The target is a DUF6265 domain-containing protein from Sphingomonas.

Target sequence: MLLLLASLTLDARQPDLGWLAGHWCTEPKNGTVICDSWAPMDKGVMHGKNISRTGGTVRTNETMTITVDELGMVFHAEPANQAPGDFRMATFDPAARSVTFEERSHDYPQRVRYRREGEKLLAEISMLDGSKAVRWTFHRTLE

Starting binder: MDFDFEALELEKMSGIKQGQTAIGYIDKIEELRRAGEISREEAQELKLALRDRANEYPIDVDIN

In silico complex, binder last:
Amino acid sequence: MLLLLASLTLDARQPDLGWLAGHWCTEPKNGTVICDSWAPMDKGVMHGKNISRTGGTVRTNETMTITVDELGMVFHAEPANQAPGDFRMATFDPAARSVTFEERSHDYPQRVRYRREGEKLLAEISMLDGSKAVRWTFHRTLE
Amino acid sequence: MDFDFEALELEKMSGIKQGQTAIGYIDKIEELRRAGEISREEAQELKLALRDRANEYPIDVDIN
Repeated sequence: MLLLLASLTLDARQPDLGWLAGHWCTEPKNGTVICDSWAPMDKGVMHGKNISRTGGTVRTNETMTITVDELGMVFHAEPANQAPGDFRMATFDPAARSVTFEERSHDYPQRVRYRREGEKLLAEISMLDGSKAVRWTFHRTLE
Repeated sequence: MDFDFEALELEKMSGIKQGQTAIGYIDKIEELRRAGEISREEAQELKLALRDRANEYPIDVDIN
């Protein structure tokens, strides 16, 4: 009985980012849509992709992962034509469906934030204190 | 000094690059204001123009 409880508590300690999984696109503007796609967590990794779609042309702007390691979760960004960057999970609020990833040694951004509000996903990058913020508002779509 | 925000192609950049580019312009505008090369009012107009350009591709830039 105690071993089962310990096993259940260990599994329940991992942050659950299942609410982030999905296909998320901005409203179209000037013929352009920007989308983030997140696959569900599988074997300790969530795979993400940022694309833009203009007039039937699709461009992959960035690939990303969220991985679980022995210290927690890491957001890894691979922007097209830029060096990759890592940000460690700093806050996690499952009731608010909100998560931040941070790296104080970066010049900019130092913080990546996701927050889900119903069928909207809010993404933000900024300095650690929230200054110099740039934000995207996505709506969940069917893929 | 002229800023040609109409030539920006922010929608073709990663989210990180979009932010770095937009914030880089904000920082440069503030550098010019602090150096006395543009007025406070001119700096505000430039930041608003940058924000409006980014918002054409629904990217929200905090200029405050």

All structures and effects on binding described here are computed predictions, and none has been tested in the lab.

## Positions 55 and 56

Mutating the binder's asparagine 55 to aspartate and glutamate 56 to lysine left the ranking about level with the starting design. Both residues, in the second helix, used their backbones to hydrogen-bond with the target's Lys29 and Asn30, and the replacements did the same. Backbone bonds can survive a change of side chain, which may explain the tolerance. Neither mutation was kept.

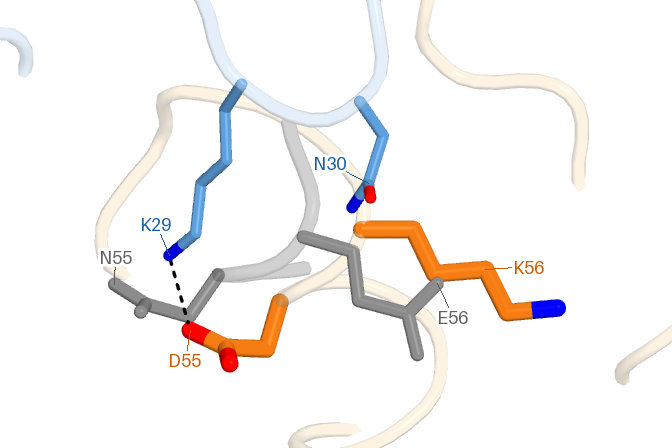
Asparagine 55 to aspartate and glutamate 56 to lysine by the target's Lys29 and Asn30, with old side chains gray, new ones orange and target residues blue. Only one of the repeated predictions is pictured each time, with dashes for its possible hydrogen bonds; only those that persist from model to model count as bonds in the text.

## Position 56

Glutamate 56 to aspartate also ranked about the same and was not adopted. The shorter acid bonded to the target's Asn30 through its side chain instead of its backbone. Elsewhere, the binder's Asp62 lost its salt bridge to the target's Arg135, at no evident net cost.

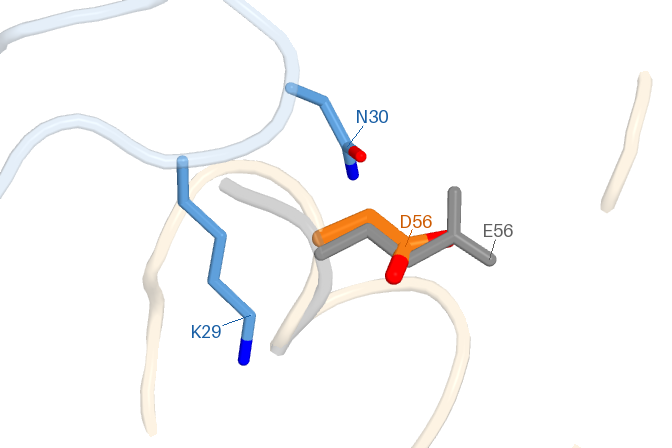
Glutamate 56 to aspartate, beside the target's Lys29 and Asn30.

## Position 14

With serine 14 mutated to arginine, the design ranked lower. The serine, in the loop before the first helix, had nestled against the target's Asn61, Glu62 and Pro79 and hydrogen-bonded to Gln82. Arginine only grazed the target, and the binder's Glu11 and Lys12 lost their contacts too. The long side chain probably did not fit the serine's niche.

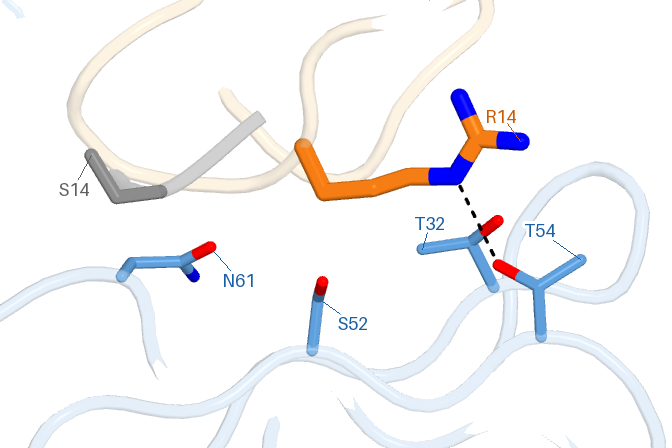
Serine 14 to arginine near the target's Thr32, Ser52, Thr54 and Asn61, with the old binder overlaid on the new pose.

## Positions 16 and 17

Isoleucine 16 to tyrosine, together with lysine 17 to threonine, ranked lower. At the start of the first helix, tyrosine kept the isoleucine's contacts with the target's Pro79 and Pro109 and also reached Glu62, Ala77 and Ile125. Threonine gained a hydrogen bond to the target's Gln82, while the binder's Ser14 lost its own. The broader contact did not explain the drop, and neither mutation could be blamed alone.

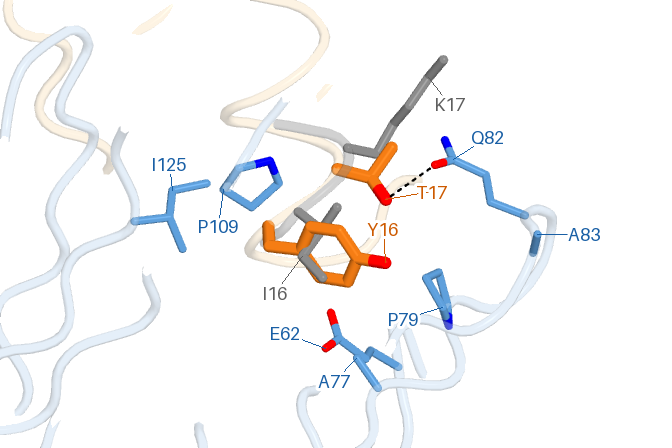
Isoleucine 16 to tyrosine and lysine 17 to threonine, among the target's Glu62, Pro79, Gln82, Pro109 and Ile125.

## Position 12

The design carrying lysine 12 to histidine ranked lower. This loop lysine had lain against the target's Arg59, putting like charges close together. Histidine kept the contact without that pairing, which might have been expected to help. The binder's distant Asp62 lost its salt bridge, but that had also happened in designs that held level, so the cause was unclear.

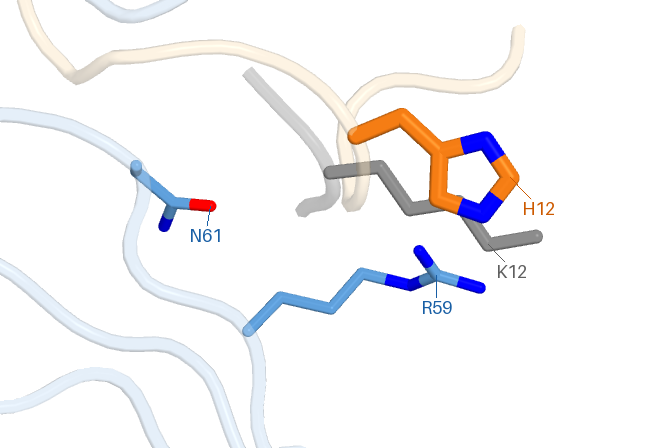
Lysine 12 to histidine, next to the target's Arg59 and Asn61.

## Position 14 again

Serine 14 to alanine made no appreciable difference to the ranking, and serine stayed. Alanine gave up the hydrogen bond to the target's Gln82 and settled against Asn50, Thr60 and Asn61, while the backbone of the binder's Ile16 gained a bond to the target's Glu62. Set beside arginine, this suggested that small size mattered more here than the hydroxyl.

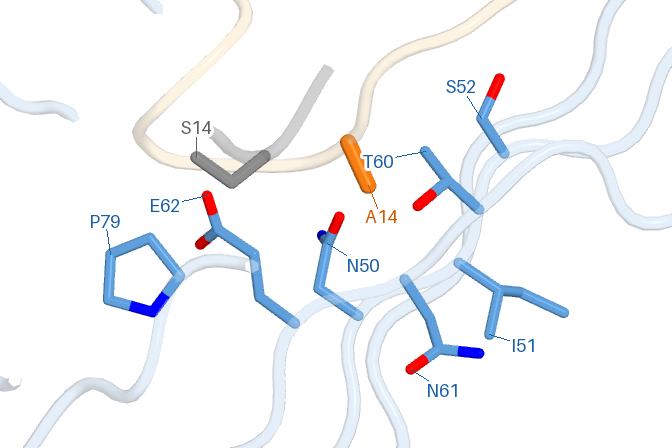
Serine 14 to alanine, with the target's Asn50, Thr60, Asn61, Glu62 and Pro79.

## Position 19

Changing glycine 19 to histidine lowered the ranking. In the first helix, the glycine had only skimmed the target's Tyr108, Ile125 and Val134. Histidine pressed against Ile125, Val134 and Trp136, but the binder's Glu11 and Lys12 let go of the target's Ser52 and Arg59. Filling the apparent gap may have shifted the helix and the loop before it.

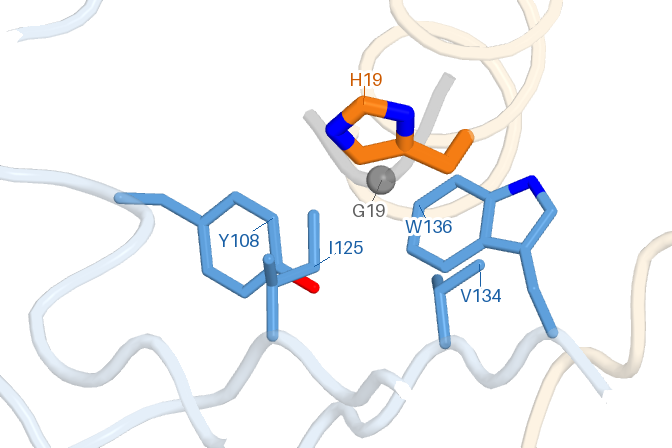
Glycine 19 to histidine, facing the target's Tyr108, Ile125, Val134 and Trp136.

## Position 61

Valine 61 to leucine ranked lower as well. The valine, in the binder's tail, had rested on the target's Val134, whereas leucine hardly met it. The binder's Ser14 and Ile16 also lost contacts with the target's Gln82 and Pro79. Valine branches close to the backbone and favors extended chains, so it may have better suited a tail running alongside a target strand.

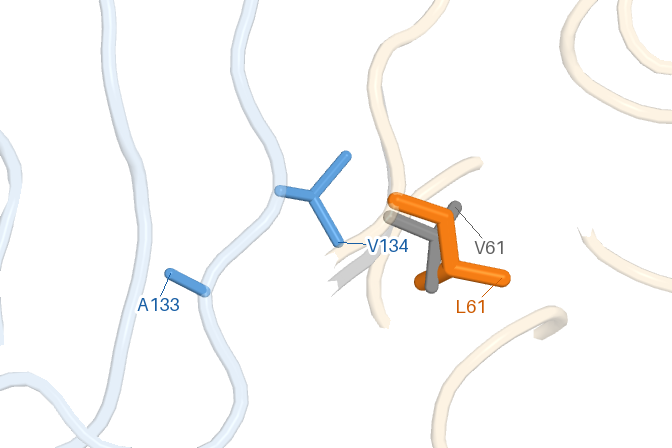
Valine 61 to leucine, by the target's Ala133 and Val134.

## Positions 23 and 57

Isoleucine 23 to methionine, combined with tyrosine 57 to phenylalanine, ranked higher and became the running best. In the first helix, methionine kept the contacts with the target's Tyr108 and Lys132 but lost the one with Val134. In the second, phenylalanine only brushed the target's Thr32, where tyrosine had sat firmly. These lighter contacts offered no explanation for the gain, and neither mutation was tested alone.

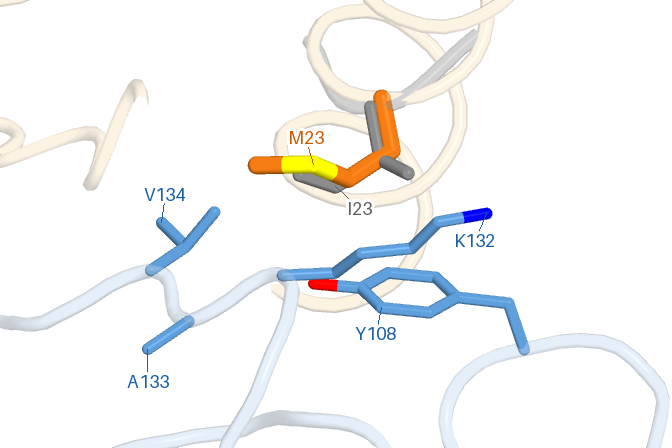
Isoleucine 23 to methionine, with the target's Tyr108, Lys132, Ala133 and Val134.

## Back to position 14

Serine 14 to histidine ranked far lower than the new running best. Histidine gained a hydrogen bond to the target's Glu62, but both it and the binder's Ile16 lost touch with the target's Pro79. With alanine tolerated and arginine not, the likeliest reading was that bulk crowded this site, even when it brought a new bond.

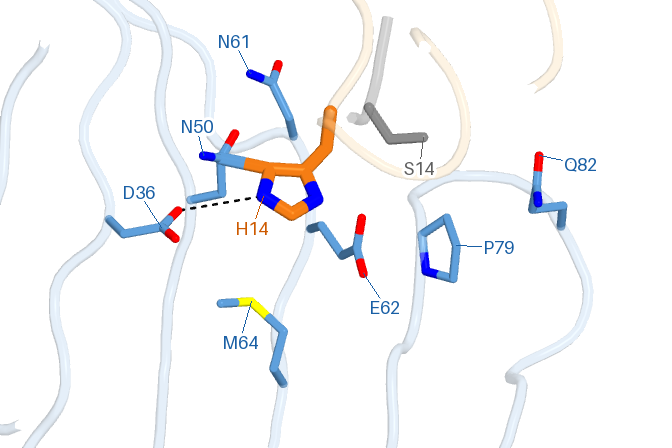
Serine 14 to histidine, near the target's Asn50, Asn61, Glu62, Pro79 and Gln82.

## Position 55

The ranking held roughly steady when asparagine 55 was mutated to glutamine, so the running best stood. The backbone bonds from binder positions 55 and 56 to the target's Lys29 and Asn30 disappeared, while the binder's Gly15 gained one to the target's Glu62. Either the changes offset each other or the lost bonds had contributed little.

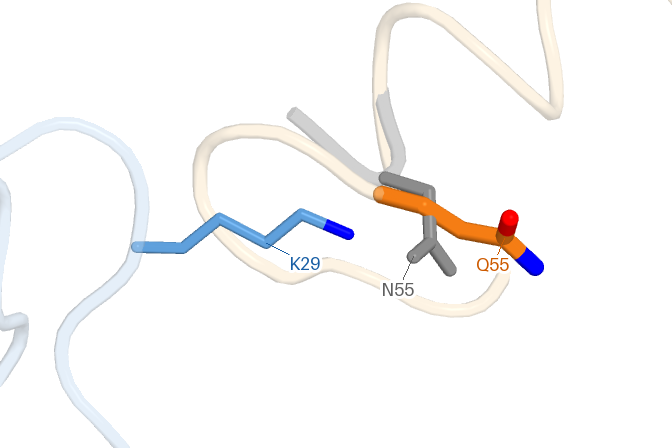
Asparagine 55 to glutamine, beside the target's Lys29.

## Position 62

Aspartate 62 to glutamate ranked about even and was not kept. The longer acid preserved the binder tail's backbone pairing with the target's Ala133 and its salt bridge to Arg135. It added a side-chain hydrogen bond to the Ala133 backbone, with no clear benefit.

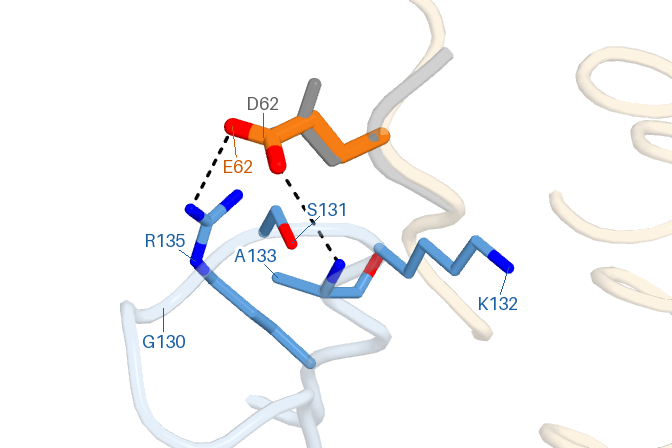
Aspartate 62 to glutamate, with the target's Lys132, Ala133 and Arg135.

## Position 62 again

Aspartate 62 to proline likewise left the ranking essentially unchanged and was not carried forward. Proline has neither a charge nor a backbone NH, and both the pairing with the target's Ala133 and the salt bridge to Arg135 vanished. The binder's Asp60 lost its bridge to that arginine too. These bonds seemed dispensable, though new contacts from the binder's Phe57 and Pro58 may have compensated.

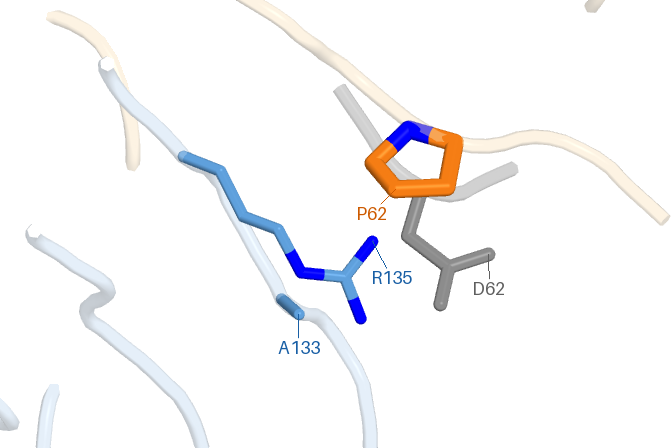
Aspartate 62 to proline, by the target's Ala133 and Arg135.

## Back to position 19

Glycine 19 to alanine ranked lower. The added methyl group met the target's Val134, but as with histidine, the binder's Glu11 and Lys12 lost their hold on the target's Ser52 and Arg59. Alanine usually suits a helix better than glycine, yet here the helix apparently lay too close to the target for even a small side chain.

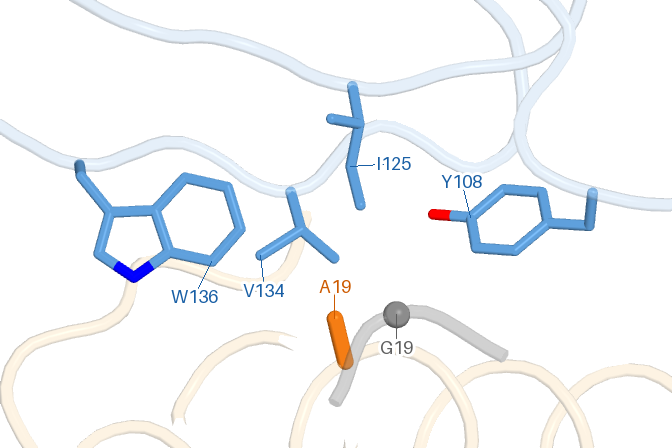
Glycine 19 to alanine, facing the target's Tyr108, Ile125, Val134 and Trp136.

## Back to position 55

Asparagine 55 to histidine ranked on a par with the running best, which stayed in place. Like glutamine, histidine made only glancing contact with the target's Lys29, and the backbone bonds to Lys29 and Asn30 were lost. The position appeared indifferent among the polar side chains tried.

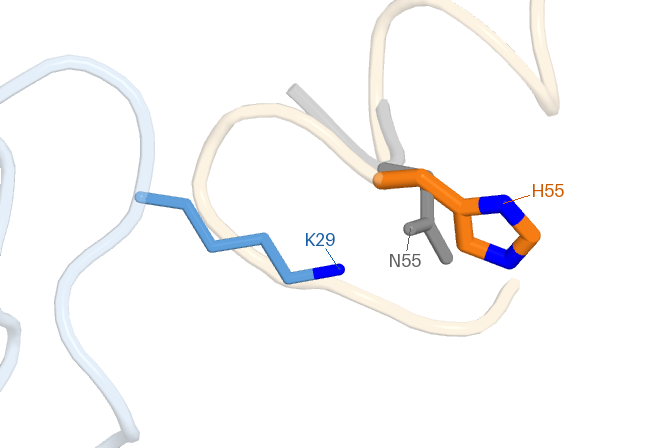
Asparagine 55 to histidine, beside the target's Lys29.

## Position 58

Mutating proline 58 to aspartate raised the ranking and gave a new running best. Just past the second helix, aspartate kept the proline's contacts with the target's Thr26 and Lys29 and added a salt bridge to that lysine. The binder's Glu56 switched to a side-chain bond with the target's Asn30, and Phe57 settled onto the target's Thr32. The charge pairing plausibly helped, as may freeing the backbone from proline's ring.

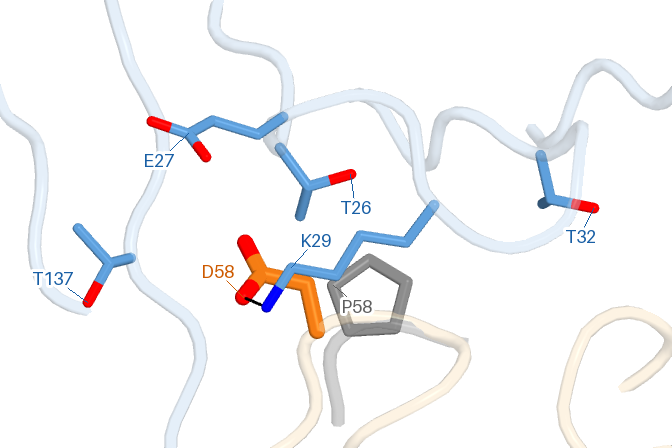
Proline 58 to aspartate, among the target's Thr26, Glu27, Lys29, Thr32 and Thr137.

## Position 15

Glycine 15 to proline ranked higher and was kept. The glycine, at the start of the first helix, had made little contact. Proline fitted against the target's Asn50, Glu62 and Trp136, and the binder's Ile16 regained its contact with the target's Pro79. Proline is well suited to a helix's first turn, so it probably stiffened the binder while filling available space.

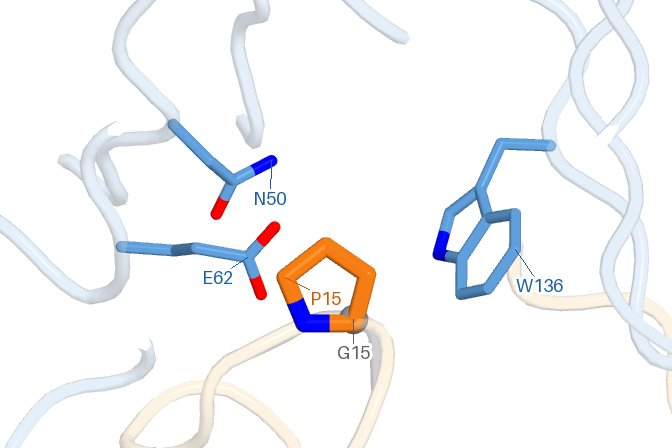
Glycine 15 to proline, with the target's Asn50, Glu62 and Trp136.

## The final design

That last design was the best overall, ranking far higher than the start, with a confidently predicted interface. It carried glycine 15 to proline, isoleucine 23 to methionine, tyrosine 57 to phenylalanine and proline 58 to aspartate.

Final binder: MDFDFEALELEKMSPIKQGQTAMGYIDKIEELRRAGEISREEAQELKLALRDRANEFDIDVDIN

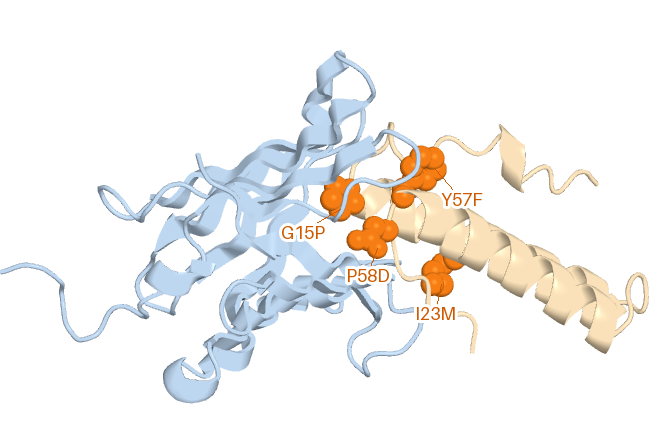
The final complex, with the target pale blue, the binder pale orange and the side chains that differ from the start as orange spheres.

## What this target wants

The predictions favor a close fit around the start of the binder's first helix: serine or alanine at 14, proline at 15 against the target's Trp136, and glycine at 19. Along that helix, the binder's Ile16 supplies a nonpolar contact with the target's Pro79 and Pro109, Gln18 and Gln20 hydrogen-bond to the target's Trp136 and Gln82, and Asp27 pairs with the target's Lys132. Methionine at 23 and phenylalanine at 57 are favored as a pair.

In the binder's tail, the models favor aspartate at 58 opposite the target's Lys29 and valine at 61 against the target's Val134. Between them, the binder's Ile59 contacts the target's Trp136 and its Asp60 pairs backbones with the target's Arg135. Binder positions 55, 56 and 62 accepted every replacement tried.

The predictions argue against bulk at binder position 14, any side chain tried at 19, leucine at 61, histidine at 12, and tyrosine at 16 combined with threonine at 17. Added contact at one residue is not enough, and appears most useful when the neighboring residues keep their hold on the target.